# Designing a minibinder against a DUF6795 domain-containing protein from Alteromonadales

Target sequence: MLGMLRKKYTVELCPEVKGQLTINGLPVKNQVVERSLTYGDEEYTDSAITDSNGHFSFNNKQLQSHFPGNILHEPIVRQAIYVDYKDDNYLLWHAYQDGTEPAVEFEQMLERIVAELTTPEKEFRIPSQTIDGKSYKIYSICNW

Starting binder: QEESEAERYLRKYRRYLRLYRKYYREFERSPSSGDSEQAEHDLQLAEFYLRRAQRAYREYLRRRQ

Co-folded model of the target and the binder:
């Protein structure tokens, strides 16, 4: 014990991700897809590899943390999913999760990533279904 | 003509550095009365790519003869 209450909280840094990579409508096979999640000045990384149909997935990522017990802590998770394909970088997802659990909108969007690599990156502004006046900003080449 | 592993990381470094400069330039171009939320996002993306550039450069140095 560090001389303070040491309650641990479950923090879900990112929900399950399911997606497909294509280029000109054709599957991008055997391609590494990378995920980078940042919380509390720590970065957590993992990767997936696309199959013969260009499909990939990531399990949800959870951890135990004392940070939510700190009243000065802002529970923000930076989420990035990206691909380095040949000579370019393609951003499938860049967003900030506000809180210790993904918004339902994030869960819905991330289970259905459709990434055509010829599509330019754009900004999505997604209104919260549950919190008045709140919107989520997402940068992505994907469509929903 | 196969590219060495060190050369691949140097090319990665240059690519990430270009992306860092892109988003940092967008951050700098934000109007003083403009969207501070947009400026913050551009700065955050710039930081994301800078970190990747630094990692790629360290890998290049490690694999260089």
């Amino acid at each position: 014990m560090l001389g303070m209450l040491r309650k641990k909280y479950t923090v879900e840094l990112c929900p399950e991700v399911k997606g497909q990579l294509t280029i000109n409508g054709l599957p991008v096979k055997n391609q590494v897809v990378e995920r980078s999640l940042t919380y509390g000045d720590e970065e957590y990384t993992d990767s997936a590899i696309t199959d013969s149909n260009g499909h990939f997935s990531f399990n949800n990522k959870q951890l135990q943390s004392h940070f939510p017990g700190n009243i000065l802590h802002e529970p923000i998770v930076r989420q990035a999913i990206y691909v380095d394909y040949k000579d370019d970088n393609y951003l499938l997802w860049h967003a900030y999760q506000d809180g210790t659990e993904p918004a339902v909108e994030f869960e819905q969007m991330l289970e259905r990533i459709v990434a055509e690599l010829t599509t330019p990156e754009k900004e999505f502004r997604i209104p919260s279904q549950t919190i008045d006046g709140k919107s989520y900003k997402i940068y992505s080449i994907c469509n929903w | 003509q196969e590219e060495s592993e060190a050369e691949r990381y140097l090319r990665k470094y240059r690519r990430y550095l270009r992306l860092y400069r892109k988003y940092y330039r967008e951050f700098e171009r934000s109007p003083s009365s403009g969207d501070s939320e947009q400026a913050e996002h551009d700065l955050q993306l710039a930081e994301f790519y800078l970190r990747r550039a630094q990692r790629a450069y360290r890998e290049y140095l490690r694999r260089r003869q």

All structures and binding changes here are computed predictions, not measurements.

## 1. Positions 26 and 38

What happens when the binder changes E to R at position 26 and Q to N at position 38?

Result: Predicted affinity rises, and this mutant becomes the baseline. On helix 1, R26 grazes target E121, where E26 had no steady contact and the same charge. On helix 2, the shorter N38 hydrogen-bonds to target K137 instead of Y139. Either substitution could be responsible.

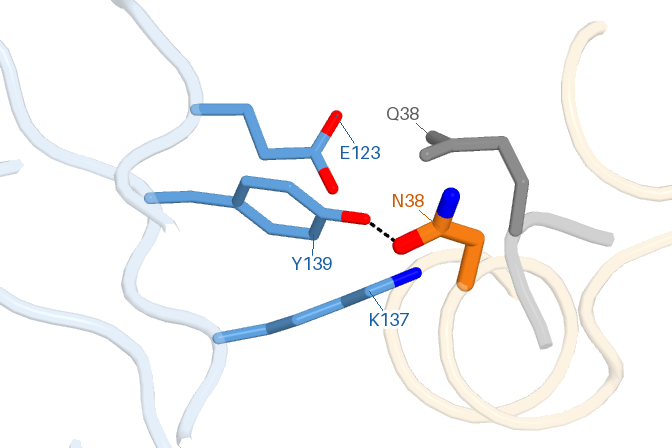
Q to N at position 38, with the old side chain gray, the new one orange, and target E123, K137 and Y139 blue. Here and below, any dashes link polar atoms that lie close in one sampled model; the text counts only contacts that most of the models share.

## 2. Positions 16 and 40

How does the binder fare with Y to N at position 16 and E to M at position 40?

Result: Predicted affinity falls sharply, leaving no reliable pose. Y16, on helix 1, rests against target D84 and hydrogen-bonds to it, while E40 has no steady partner. Losing the tyrosine is the likelier cause, though the pair cannot prove it.

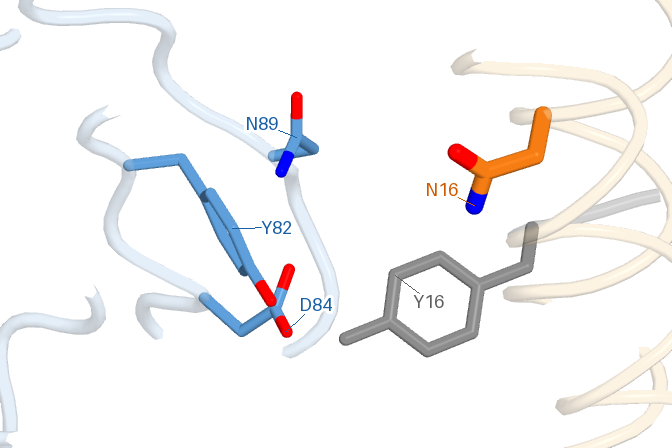
Y to N at position 16, near target Y82, D84 and N89.

## 3. Position 16

What about Y to W at position 16 alone?

Result: This is predicted to be very harmful, and the binder cannot be placed with confidence. Tryptophan is aromatic but bulkier and lacks the hydroxyl, suggesting that target D84 needs tyrosine's particular shape and hydrogen bond.

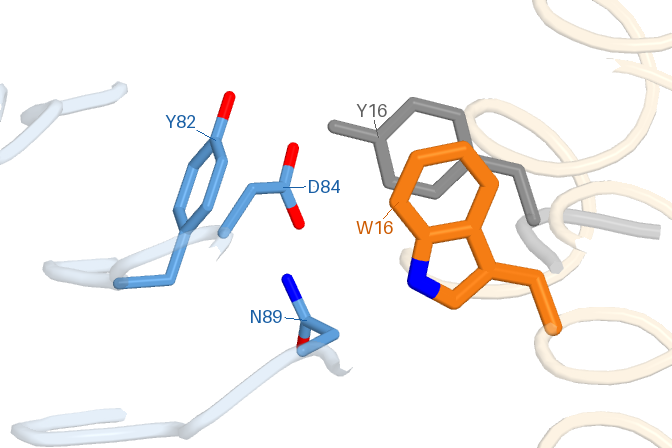
Y to W at position 16, near target Y82, D84 and N89.

## 4. Position 49

What does Y to L at position 49 do?

Result: Predicted affinity falls steeply, and no convincing pose emerges. Y49, on helix 2, lies against target N89 and hydrogen-bonds to it. Leucine offers hydrophobic bulk, but neither the ring nor the hydroxyl.

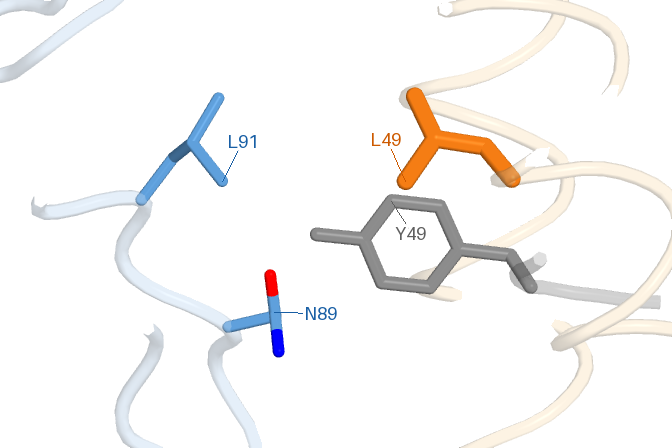
Y to L at position 49, with target N89 and L91.

## 5. Position 49

And Y to S at position 49?

Result: This too is predicted to be very harmful, with the pose uncertain. Serine has a hydroxyl but little reach, so the contact with target N89 probably needs a polar tip on a long, flat side chain.

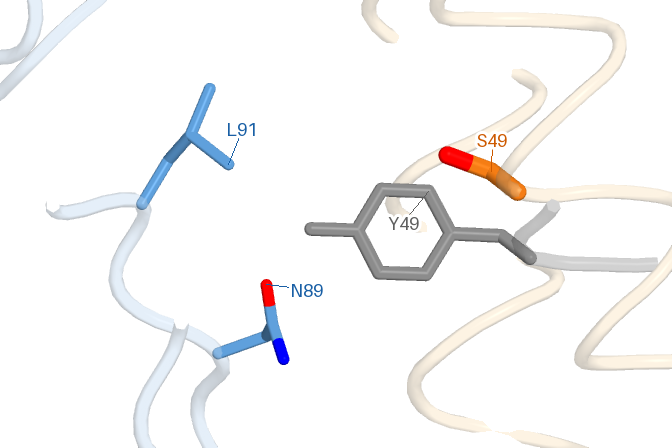
Y to S at position 49, with target N89 and L91.

## 6. Positions 48 and 51

What follows from F to T at position 48 and R to N at position 51?

Result: Predicted affinity falls a long way, and no trustworthy pose remains. In the baseline, F48 covers target R78, A80 and Y82, a patch that threonine is probably too small to fill. R51 forms a salt bridge with target E43, though it also sits near the like-charged R78. Either loss could matter.

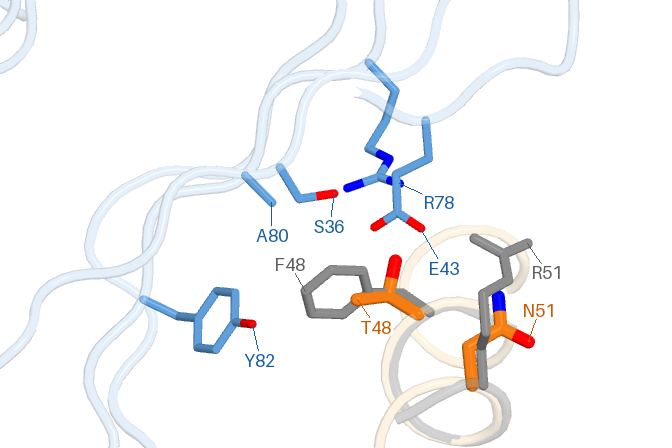
F to T at position 48 and R to N at position 51, laid onto the earlier pose beside target S36, E43, R78, A80 and Y82.

## 7. Positions 37 and 49

How does E to D at position 37 combine with Y to L at position 49?

Result: The pair is predicted to be severely harmful, with no dependable pose. E37 leans on target K137, and aspartate shortens its reach. But L49 alone does comparable damage, so we learn little about D37.

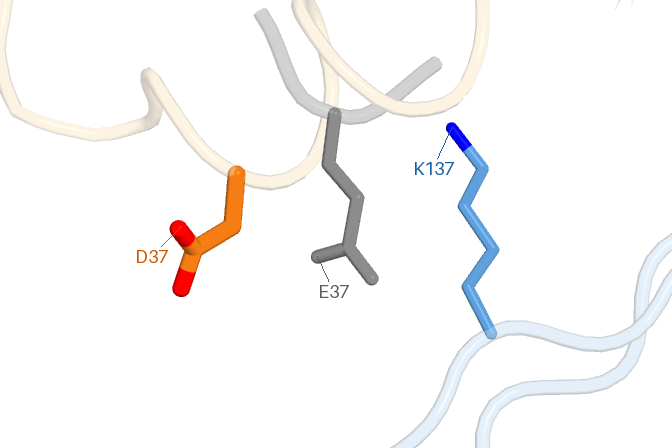
E to D at position 37, beside target K137.

## 8. Position 44

What is the effect of Q to F at position 44?

Result: Predicted affinity rises substantially, giving a new baseline. On helix 2, Q44 touches only target Y96, whereas F44 also lies against R78 and H94. A flat ring plausibly suits these aromatic and guanidinium surfaces. Binder R51 also loses its close approach to the positive target R78.

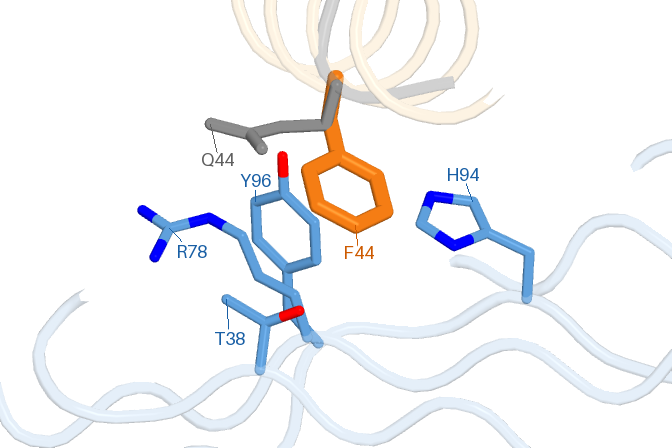
Q to F at position 44, among target T38, R78, H94 and Y96.

## 9. Position 18

What does R to P at position 18 do?

Result: It is predicted to be harmless, with no real gain, so the baseline stays. R18 only brushes target D87, and P18 has no steady contact. Proline usually strains a helix, yet little cost appears, even though binder N38 loses a hydrogen bond to target Y139.

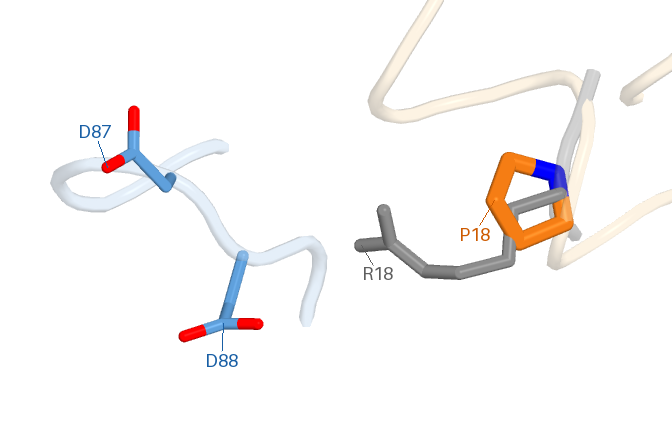
R to P at position 18, near target D87 and D88.

## 10. Position 45

How much does L to I at position 45 matter?

Result: Predicted affinity falls. L45 nestles among target L91, H94 and Y139, and isoleucine keeps the latter pair but loses L91. Binder F44 also slips off target H94, and F48 off S36. Despite new polar contacts elsewhere, branching near the backbone seems to disturb the fit of helix 2.

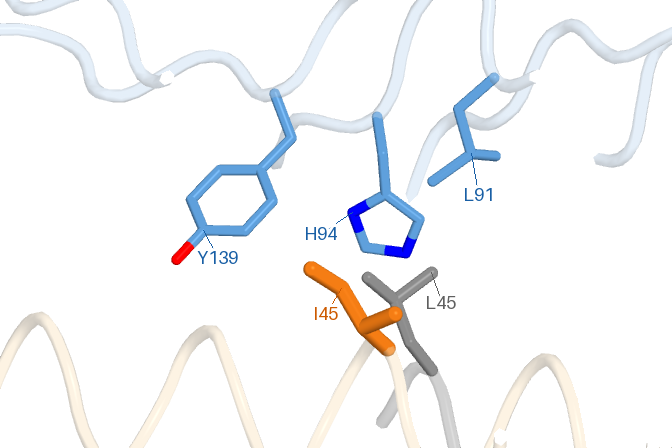
L to I at position 45, with target L91, H94 and Y139.

## 11. Positions 45 and 51

What about L to N at position 45 with R to F at position 51?

Result: Predicted affinity falls drastically, and the pose becomes unreliable. R51 now only skims target T38 and E43, so suspicion rests more on putting a polar amide in leucine's hydrophobic site, although the substitutions are not tested separately.

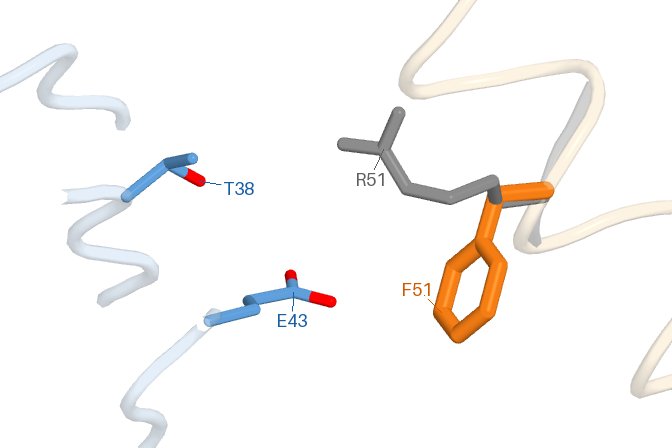
R to F at position 51, laid onto the earlier pose near target T38 and E43.

## 12. Positions 44 and 48

How does the binder respond to F to N at position 44 and F to M at position 48?

Result: The mutant is predicted to bind far more weakly, without a credible pose. It gives up both the ring against target R78, H94 and Y96 and the ring against S36, A80 and Y82. Smaller or more flexible side chains may cover these strands poorly, but we cannot divide the blame.

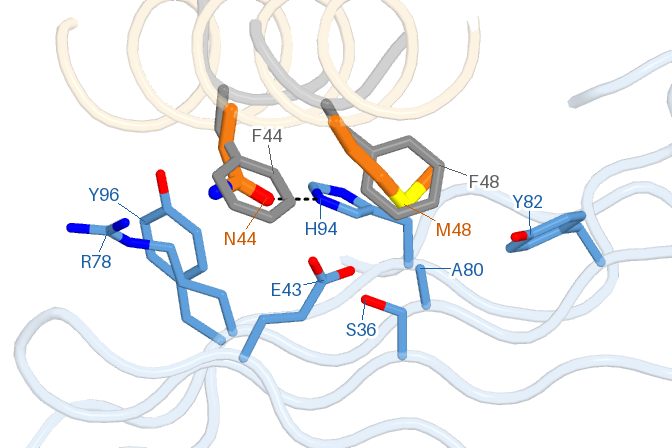
F to N at position 44 and F to M at position 48, with target S36, E43, R78, A80, Y82, H94 and Y96.

## 13. Positions 38 and 55

What comes of N to Q at position 38 and R to Y at position 55?

Result: Together they are predicted to be harmful. N38 hydrogen-bonds to target K137 and Y139, which the longer glutamine merely grazes. Y55 loses arginine's salt bridge to target E43 and finds no replacement. Either could explain the decline.

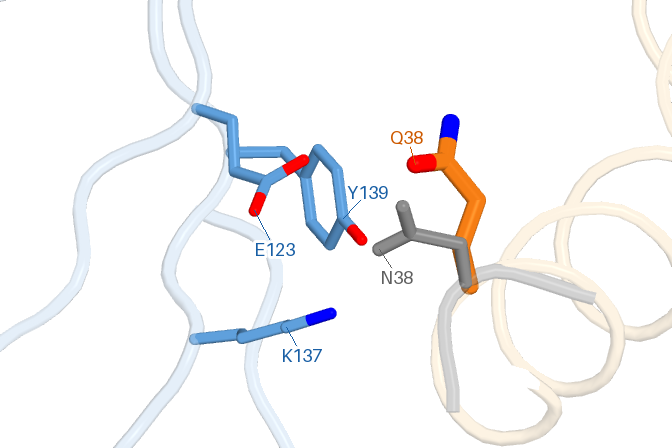
N to Q at position 38, near target E123, K137 and Y139.

## 14. Positions 40 and 52

What happens with E to D at position 40 and R to N at position 52?

Result: Predicted affinity falls heavily, and the binder shifts. R52 hydrogen-bonds to target S36 and Y82 and pairs with E43, while the short, neutral N52 rests on N89 instead. D40 touches target Y96 without E40's backbone hydrogen bond, and helix 1 loses contacts with target D84 and N89. R52 may anchor the pose, though D40 could contribute to the shift.

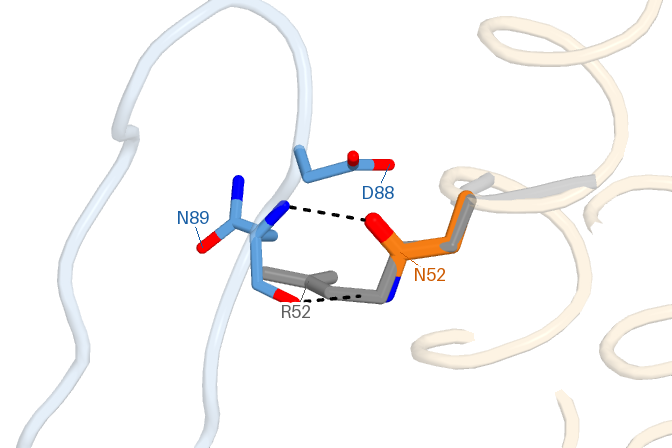
R to N at position 52, with the old binder laid onto the new pose, near target D88 and N89.

## 15. Position 41

What does H to M at position 41 do?

Result: It is predicted to be helpful and joins the baseline. Methionine gives up a hydrogen bond to target H94 but still sits among H94, Y96, K137 and Y139, where a flexible, nonpolar chain may fit better. Binder N38 gains a hydrogen bond to target E123 and D42 meets Y139, although F44 leaves target Y96 and L45 leaves L91.

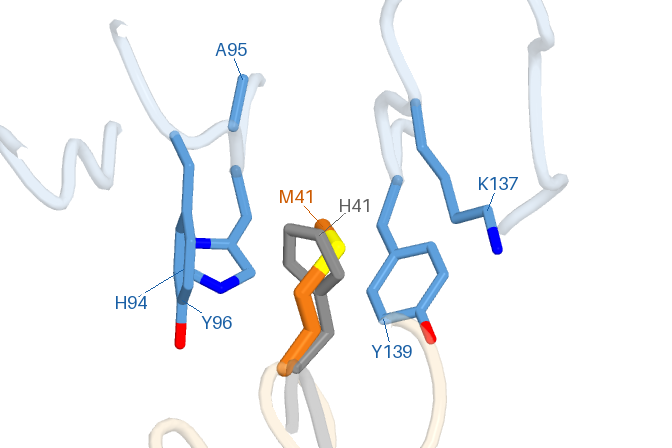
H to M at position 41, among target H94, A95, Y96, K137 and Y139.

## 16. Positions 15 and 19

How do R to I at position 15 and L to Q at position 19 fare?

Result: Predicted affinity rises, and both enter the baseline. I15 trades arginine's salt bridge with target D84 for a seat against D87, D88 and N89, while binder K12 takes over that bridge. Q19 touches target N89, as leucine does. The gain may reflect this rearrangement, but neither substitution can take sole credit.

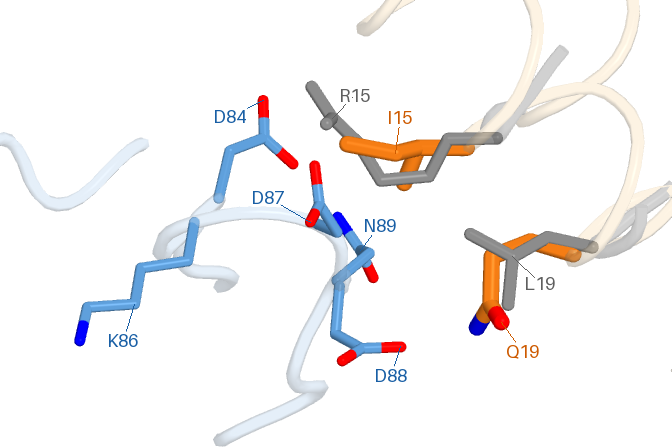
R to I at position 15 and L to Q at position 19, with target D84, K86, D87, D88 and N89.

## 17. Position 15

What about I to T at position 15?

Result: Predicted affinity holds about level, so I15 stays. Threonine keeps the same neighbors and adds a hydrogen bond to the backbone of target D87. Compact, branched shape may count for more here than hydrophobicity.

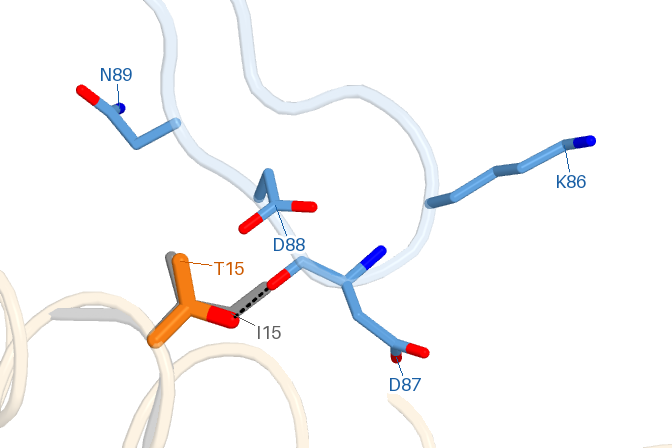
I to T at position 15, with target K86, D87, D88 and N89.

## What does this target want?

The best design is mutant 16, carrying I15, Q19, R26, N38, M41 and F44. It has a confident modelled interface and far higher predicted affinity than the start.

Final binder: QEESEAERYLRKYRIYLRQYRKYYRRFERSPSSGDSENAEMDLFLAEFYLRRAQRAYREYLRRRQ

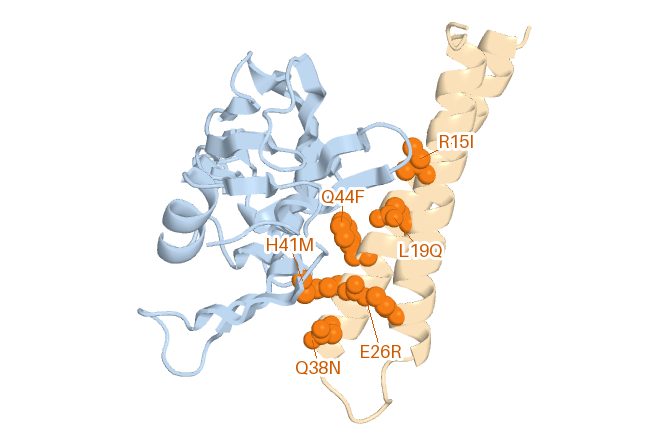
The final complex, with the target pale blue, the binder pale orange, and side chains that differ from the start as orange spheres.

The predictions favor a nonpolar stripe along helix 2, laid across the target's strands. The clearest gains are an aromatic ring at binder position 44, against target R78 and H94, and methionine at 41, among H94, Y96, K137 and Y139. Leucine is preferred to isoleucine at 45. Phenylalanine at 48, over target A80 and Y82, looks worth keeping, though it is only ever replaced alongside another residue.

Around this stripe, the predictions favor tyrosines at binder positions 16 and 49, hydrogen-bonded to target D84 and N89. Paired substitutions more tentatively support a short amide at 38 near target K137 and Y139, arginines at 52 and 55 facing E43, arginine at 26 facing E121, and a compact branched residue at 15 beside D87 to N89. Position 18 appears tolerant.

The changes to avoid, on these predictions, are replacing either tyrosine with a residue that mimics only part of it, shrinking the central rings, putting a polar side chain at 45, and shortening R52.